The target is the putative HTH-type transcriptional regulator YbaQ from Acetobacteraceae.

Target sequence, possibly one domain of the protein: MPRDRHRCPTHPGELLRLDVIPAGFKETSEIAQAPGISCPHLHEILATRKPITPELAERLGQLLGNGPDLWIRMQAAHDDWQAAHPGIP

Starting minibinder: NDYARAIFVSIILEKMEKYFDEFNKILLSEKFSEKELKEFAESLEEKLLPIVDRVAKIAGQDPEPMKKLANNLSRLMIRLTDEHFYLNQ

Here is the predicted structure of the unmutated complex.
Amino acid sequence: MPRDRHRCPTHPGELLRLDVIPAGFKETSEIAQAPGISCPHLHEILATRKPITPELAERLGQLLGNGPDLWIRMQAAHDDWQAAHPGIP
Amino acid sequence: NDYARAIFVSIILEKMEKYFDEFNKILLSEKFSEKELKEFAESLEEKLLPIVDRVAKIAGQDPEPMKKLANNLSRLMIRLTDEHFYLNQ
Repeated sequence: MPRDRHRCPTHPGELLRLDVIPAGFKETSEIAQAPGISCPHLHEILATRKPITPELAERLGQLLGNGPDLWIRMQAAHDDWQAAHPGIP
Repeated sequence: NDYARAIFVSIILEKMEKYFDEFNKILLSEKFSEKELKEFAESLEEKLLPIVDRVAKIAGQDPEPMKKLANNLSRLMIRLTDEHFYLNQ
């Protein structure tokens, strides 16, 4: 069972927003053409308000050439940390 | 002109894409340390920025947009390395 070191594991939407999109591989409108996702839904993921979907993870893995596993595992690690550290209202 | 800009951008993007493909190969091979992968990621700018300057001068184009993309790609590779090793610890 992995344990967070000291900080919340990165939400994959944050990596996508801050690092992937600025590197210039695809426009956000092109990423939103992934199966089952709309531009508003993608915006929520980029804002870390909603989880990356399996369909988006697969699309990003294809677009970047690194497969879906990174995206899926990042989301799972983030979710596990959040479950162990419930936020203060 | 638009033609010269398109050639300049195409040359630089092709080099960036090939570099990123190699990064993915070596990252997923799991044969290299975190330090070695970060050094590979950082070497992109050392190798590519002088080329961007030279090709931009020949093509009469502003080099700064492509230099920013190269910097952004280097940061993406560093972030991907960080996330990979975090998830596999």

All structures and binding effects described here were inferred by computation, not observed in experiments.

## Variant 1

The first variant combined p.Leu28Met in binder helix 1 with p.Glu83Ala in helix 3. Leu28 had rested against target Asn66, while Glu83 had hydrogen-bonded to target Thr10 and lain against Met74.

It was a much poorer predicted binder than the starting design, which remained the incumbent, or best design so far. Met28 still reached target Asn66 and Ala83 still met Met74, but both position 83 and binder Arg79 lost their hydrogen bonds to Thr10. A methyl side chain cannot replace a carboxylate as an acceptor, which may explain part of the decline.

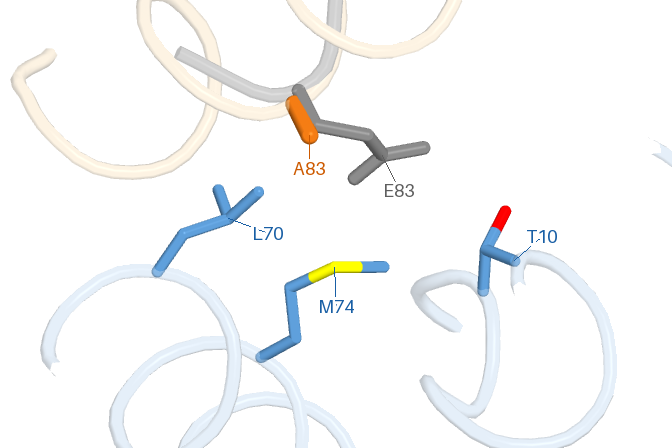
The p.Glu83Ala swap, with the old side chain in gray, the new one in orange, and target Thr10, Leu70 and Met74 in blue. Dashes in these pictures mark polar contacts in a single prediction; a bond that most other predictions lack is treated as absent in the text.

## Variant 2

Next came p.Leu69Arg and p.Glu83Met, both in helix 3. Leu69 had only grazed target Pro22, Ala23 and Gly24; Glu83 had engaged Thr10 and Met74.

The pair gave a poorer predicted binder. Arg69 lay against target Gly24 and bonded to its backbone, while Met83 kept the Met74 contact without bonding to Thr10. The new hydrogen bond may not have repaid the lost one.

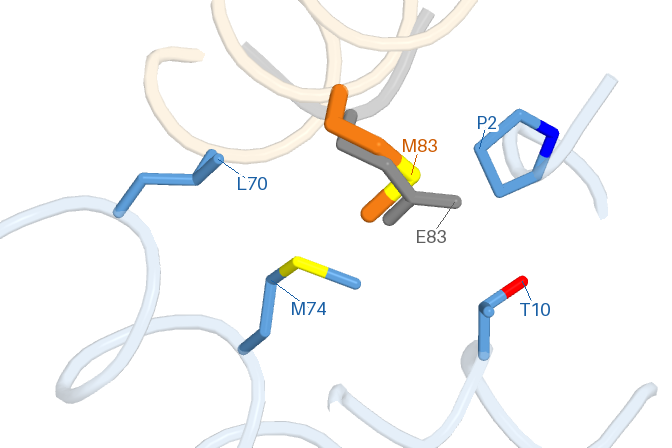
The p.Glu83Met swap beside target Thr10, Leu70 and Met74.

## Variant 3

Here p.Phe20Val accompanied p.Glu83Asn. From helix 1, Phe20 had pressed against target Phe25 and Leu64, and Glu83 had bonded to Thr10.

A much poorer predicted binder resulted. Val20 reached only target Phe25, and binder Leu73 lost contact with that ring. Asn83 stayed against target Met74, but neither it nor binder Arg79 bonded to Thr10. Both shorter side chains probably lacked reach, weakening two separate patches at once.

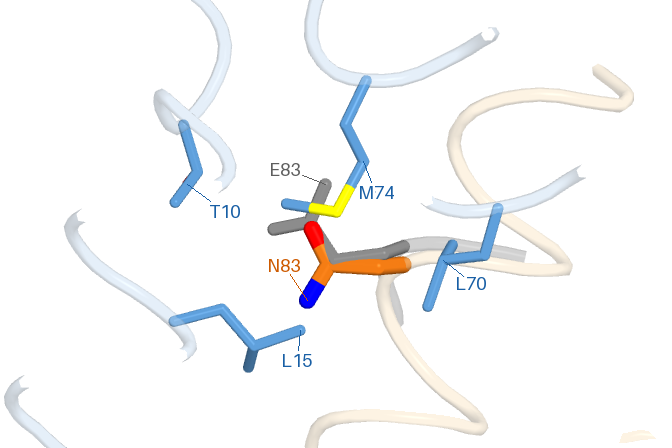
The p.Glu83Asn swap among target Thr10, Leu15, Leu70 and Met74.

## Variant 4

Two neighbors in helix 3 changed through p.Arg75Glu and p.Leu76Phe. Arg75 had brushed target Asp19, and Leu76 had nestled against Asp19, Val20 and Ala23.

This variant was a poorer predicted binder. Phe76 traded target Ala23 for Leu15, and binder Phe20 came away from Leu64, suggesting that the larger ring disturbed the fit. Glu75 remained at the fringe of target Asp19, where a negative charge may also have been unwelcome.

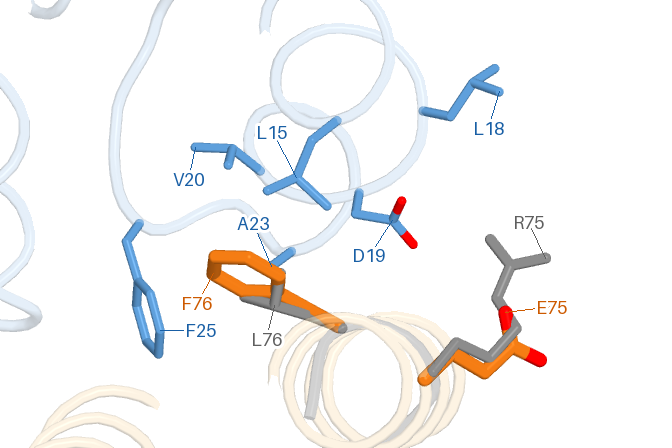
The p.Leu76Phe and p.Arg75Glu swaps near target Leu15, Asp19, Val20 and Ala23.

## Variant 5

This variant carried p.Met16Ile, p.Asn72Met and p.Leu73Trp. Met16 in helix 1 had skimmed target Ala23. In helix 3, Asn72 had touched target Pro22 and bonded to its backbone, and Leu73 had leaned on Phe25.

Together they made a much poorer predicted binder, and its pose shifted. Ile16 had no lasting contact, Met72 met target Pro22 and Ala23 without a hydrogen bond, and Trp73 lay against Ala23 and Phe25, bonding to the Ala23 backbone. Binder Phe20 lost target Phe25, and binder Arg79 lost its Thr10 bond. The bulky indole may have displaced its neighbors.

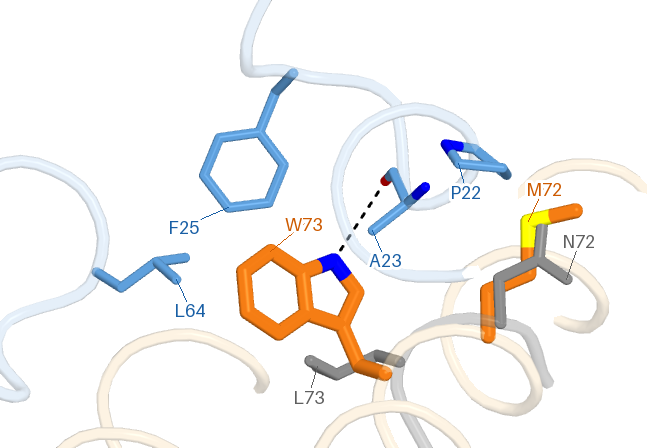
The p.Asn72Met and p.Leu73Trp swaps beside target Pro22, Ala23 and Phe25.

## Variant 6

The swaps were p.Asn24Ser in helix 1 and p.Tyr86Asn in helix 3. Asn24 had hydrogen-bonded to the backbone of target Leu64, and Tyr86 had rested on Pro9.

The outcome was a poorer predicted binder. Ser24 only skirted target Leu64, Gly65 and Asn66, and Asn86 just reached Arg3. Giving up both contacts with little in return probably mattered, although neither swap was tested alone.

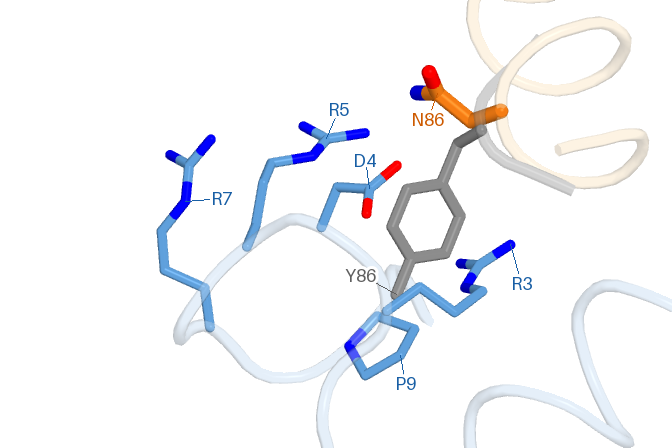
The p.Tyr86Asn swap near target Arg3, Arg7 and Pro9.

## Variant 7

Next, p.Phe20Trp was paired with p.Leu76Asp. Phe20 had contacted target Phe25 and Leu64, while Leu76 had covered Asp19, Val20 and Ala23.

This was a much poorer predicted binder, with no reliable pose from which to read contacts. Aspartate would plausibly suffer in a largely nonpolar site beside target Asp19, and tryptophan may have crowded position 20.

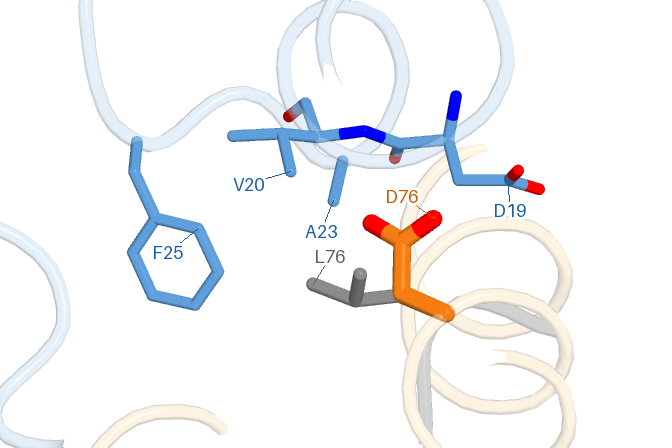
The p.Leu76Asp swap, laid onto the incumbent's pose near target Asp19, Val20, Ala23 and Phe25.

## Variant 8

This time p.Leu76Phe came with p.Leu80Ala, one helical turn along. Leu76 had sat against target Asp19, Val20 and Ala23; Leu80 had lightly touched Leu15, Asn66 and Leu70.

The combination proved a much poorer predicted binder. Phe76 again reached target Leu15 instead of Ala23, and Ala80 kept only a faint contact with Leu70. The drop exceeded that of variant 4, which shared Phe76, hinting that alanine left too much empty space.

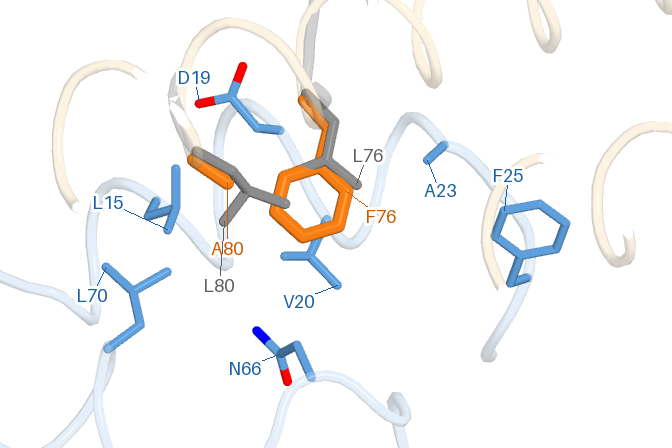
The p.Leu76Phe and p.Leu80Ala swaps among target Leu15, Asp19, Val20 and Leu70.

## Variant 9

Helix 3 received p.Arg75Glu, p.Leu80Ala and p.Glu83Asp. Arg75 had been marginally in touch with target Asp19, and Leu80 with Leu15, Asn66 and Leu70. Glu83 had engaged Thr10 and Met74.

Against the incumbent, it was a much poorer predicted binder. It could not be placed on the target with confidence. Lost nonpolar bulk, a shortened carboxylate and added negative charge near target Asp19 were all possible causes.

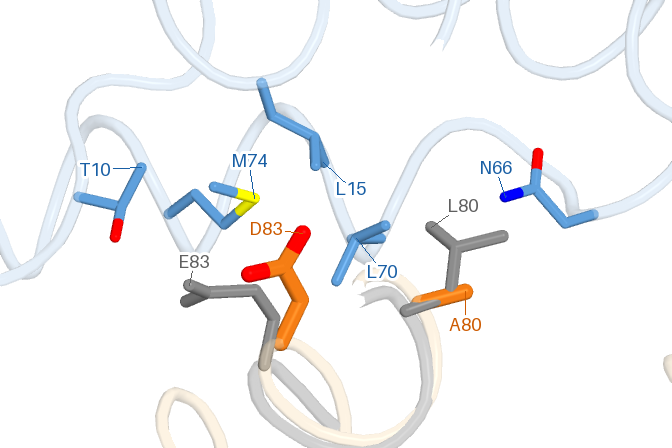
The p.Glu83Asp and p.Leu80Ala swaps, laid onto the incumbent's pose near target Thr10, Leu15, Leu70 and Met74.

## Variant 10

The swaps p.Leu69Ile, p.Leu76Ile and p.Leu87Glu replaced three leucines along helix 3. Leu69 had grazed target Pro22 through Gly24, and Leu76 had contacted Asp19, Val20 and Ala23. Leu87 had lain against target Arg73 and Met74, with its own backbone bonding to Arg73.

They yielded a much poorer predicted binder, whose pose was uncertain. Glutamate may have spoiled the nonpolar contact at position 87. Isoleucine also branches closer to the backbone than leucine, so it could have fitted differently in the helix.

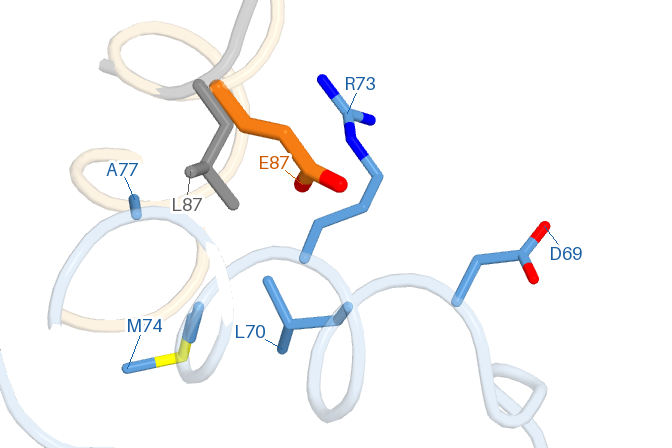
The p.Leu87Glu swap, laid onto the incumbent's pose near target Leu70, Arg73 and Met74.

## Variant 11

This variant combined p.Leu13Arg in helix 1 with p.Asp82Glu in helix 3. Neither old residue had made sustained contact with the target.

It was a better predicted binder and became the incumbent, carrying both swaps forward. Arg13 hydrogen-bonded to the backbone of target Gly24, while Glu82 stayed out of contact. Arginine's long reach to a loop carbonyl was the likelier explanation, though the swaps were not separated.

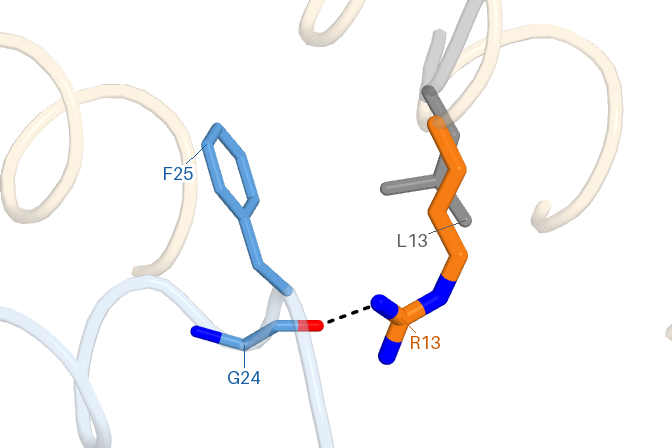
The p.Leu13Arg swap beside target Gly24 and Phe25.

## Variant 12

Next were p.Leu80Val and p.Tyr86Asp. Leu80 had loosely adjoined target Leu15, Asn66 and Leu70, and Tyr86 had lain on Pro9.

A better predicted binder emerged, and both swaps entered the incumbent. Val80 settled against target Leu70, and Asp86 brushed Arg3. Binder Arg13 and Met16 now met target Phe25, and binder Glu17 formed a salt bridge with Lys26. Meanwhile, binder Leu76 lost target Ala23 and binder Arg79 lost Leu15. Valine may have let the binder seat more snugly, while aspartate may have suited the target's arginine-rich N-terminal stretch.

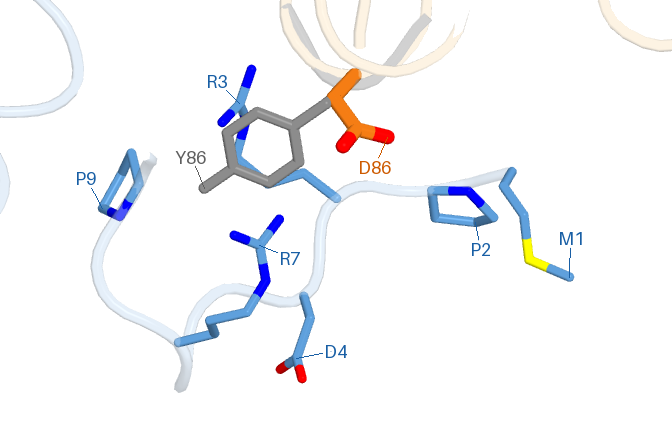
The p.Tyr86Asp swap near target Arg3, Arg7 and Pro9.

## Variant 13

Here p.Glu17Ala joined p.Leu69Lys and p.Glu83Ile. Glu17 in helix 1 had touched target Phe25 and paired with Lys26. Leu69 now rested on target Gly24, and Glu83 still engaged Thr10 and Met74.

The variant was an about equally good predicted binder, so the incumbent stayed. Ala17 lost the salt bridge, Lys69 moved to target Ala23, and Ile83 fitted against Leu15, Leu70 and Met74. Binder Arg79 gained a bond to target Thr10, while binder Asn24 lost its bond to Leu64. Broader nonpolar contact apparently offset the polar losses, so Glu83 was not indispensable in this setting.

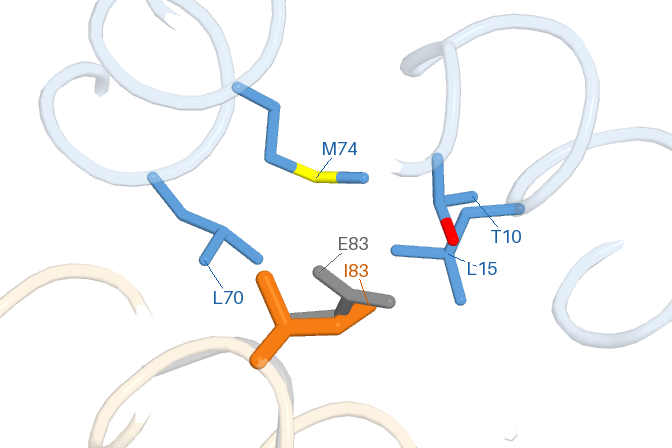
The p.Glu83Ile swap among target Thr10, Leu15, Leu70 and Met74.

## Variant 14

Helix 1 received p.Ala4Asp and p.Asn24Ser. Ala4 had no regular target partner, whereas Asn24 had bonded to the backbone of target Leu64 and touched Gly65 and Asn66.

These swaps produced a poorer predicted binder. Asp4 stayed clear of the target, and Ser24 kept the bond and Asn66 but lost Gly65. Binder Leu76 regained target Ala23, and binder Arg79 regained Leu15. The contacts offered no clear explanation for the decline.

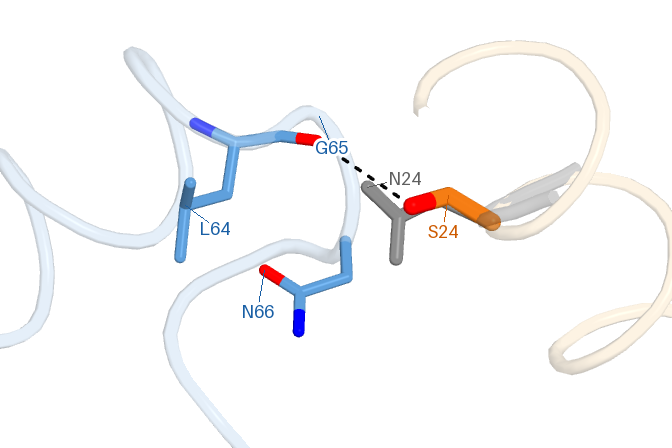
The p.Asn24Ser swap beside target Leu64, Gly65 and Asn66.

## Variant 15

Now p.Asn24Ser was paired with p.Leu69Lys. Asn24 had engaged target Leu64 through Asn66, and Leu69 had rested on Gly24.

As a predicted binder it was roughly level with the incumbent, and neither swap was kept. Ser24 retained only target Asn66, and Lys69 skimmed Pro22 through Gly24. Binder Glu17 drew against target Lys26 and binder Phe20 against Asn66, perhaps compensating. The bond from position 24 therefore seemed dispensable here.

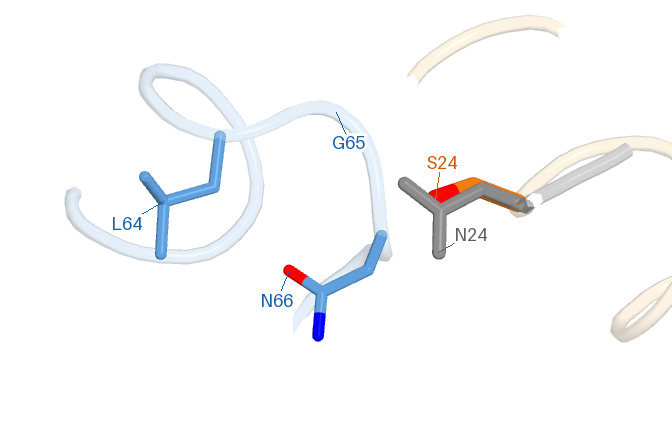
The p.Asn24Ser swap with target Leu64, Gly65 and Asn66.

## Variant 16

This variant carried p.Asn1Ser, p.Asp21Arg and p.Asn24Ser. Asn1, at the binder's terminus, had no stable contact. Asp21 in helix 1 had grazed target Leu64 and Gly65, and Asn24 had engaged Leu64 through Asn66.

The result was a better predicted binder, and the incumbent took on all three swaps. Arg21 bonded to the backbones of target Gln62 and Leu63 and lay against Gly65. Ser24 touched Asn66, and Ser1 stayed free. Binder Arg13 added contact with target Glu27, and binder Phe20 with Asn66. Carbonyls exposed at a helix end suit arginine better than aspartate, making Arg21 the probable contributor, particularly since Ser24 had accompanied no earlier gain.

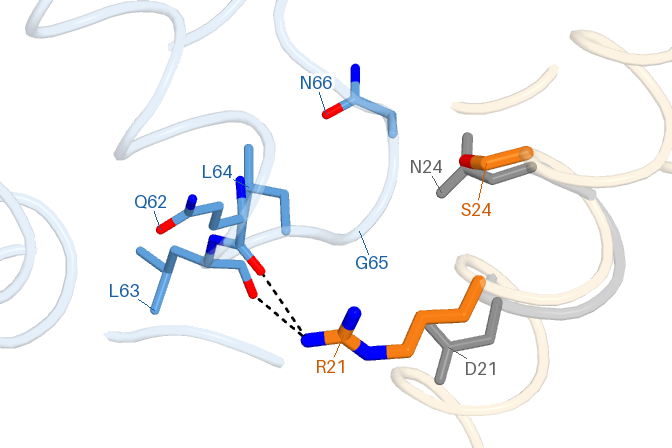
The p.Asp21Arg and p.Asn24Ser swaps along target Gln62 through Asn66.

## Variant 17

The swaps were p.Arg13Val and p.Ser24Gln. Arg13 had bonded to the backbones of target Gly24 and Phe25, lain against Phe25 and Glu27, and formed salt bridges with Glu27 and Glu30. Ser24 had touched target Asn66.

This was a much poorer predicted binder. Val13 had no persistent contact, although Gln24 kept target Asn66 and bonded to the Leu64 backbone. Binder Met16 lost target Phe25, binder Phe20 lost Asn66, and binder Arg21 lost its Gln62 bond, while binder Arg79 gained Leu15. Removing the arginine's polar network was the most plausible cause.

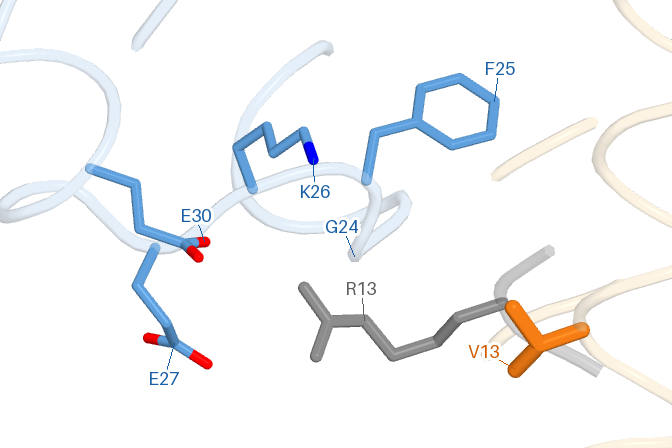
The p.Arg13Val swap near target Gly24, Phe25, Glu27 and Glu30.

## Variant 18

Here p.Phe20Trp came with p.Leu87Glu. Phe20 had fitted against target Phe25, Leu64 and Asn66, and Leu87 had engaged Arg73 and Met74.

The pair made a much poorer predicted binder. Trp20 kept target Phe25 and Asn66 but exchanged its packing against Leu64 for a backbone hydrogen bond. Binder Arg21 lost target Gln62 and Gly65 and approached the like-charged Lys26. Glu87 held no contact, and binder Asn88 lost its bond to target Arg73. New contacts from binder Leu28 to target Asn66 and from the binder His84 backbone to Arg73 apparently could not make up for disturbing both patches.

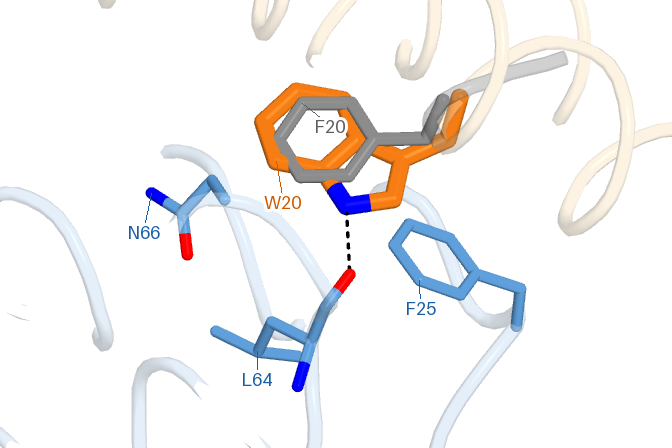
The p.Phe20Trp swap among target Phe25, Leu64 and Asn66.

## What the predictions favored

The best design was variant 16, a much better predicted binder than the start, with a confidently modelled interface. It carried p.Asn1Ser, p.Leu13Arg, p.Asp21Arg, p.Asn24Ser, p.Leu80Val, p.Asp82Glu and p.Tyr86Asp.

Final sequence: SDYARAIFVSIIREKMEKYFREFSKILLSEKFSEKELKEFAESLEEKLLPIVDRVAKIAGQDPEPMKKLANNLSRLMIRVTEEHFDLNQ

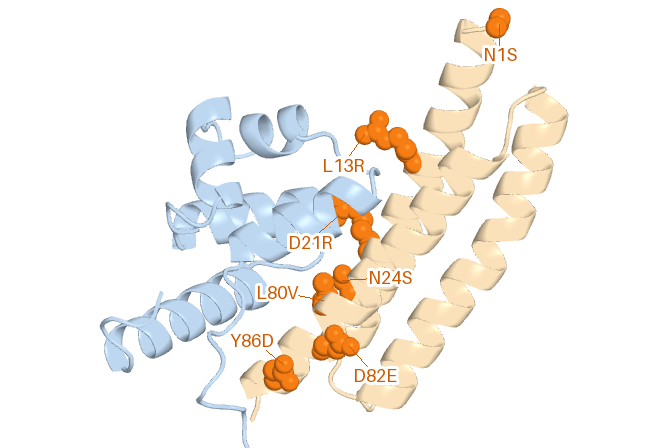
The final complex, with the target in pale blue, the binder in pale orange, and side chains that differ from the start as orange spheres.

Because swaps came in groups, each preference remained an inference. On binder helix 1, the predictions favored long, positive hydrogen-bond donors: Arg13 for the target's Gly24–Phe25 backbone and acidic Glu27 and Glu30, and Arg21 for the Gln62–Leu63 backbone. Binder Phe20 supplied an aromatic ring between target Phe25 and Leu64, with binder Met16 and Leu73 adding nonpolar cover for Phe25.

On helix 3, they favored medium-sized aliphatic side chains: Leu76 against target Val20 and Ala23, Val80 against Leu70, and Leu87 against Arg73 and Met74. Polar support came from binder Asn72 to the target Pro22 backbone, binder Arg79 to target Asp19, and binder Asn88 to target Arg73. Binder position 83 suited glutamate bonding to target Thr10, although isoleucine was tolerated in one combination. Binder positions 17, 24 and 69 also allowed some latitude.

The predictions disfavored variants with valine at binder position 13, valine or tryptophan at 20, tryptophan at 73, phenylalanine, isoleucine or aspartate at 76, alanine at 80, alanine, asparagine, aspartate or methionine at 83, and glutamate at 75 or 87. Overall, they favored closely fitted nonpolar side chains in the middle of the interface, flanked by arginines long enough to reach the target's exposed backbone.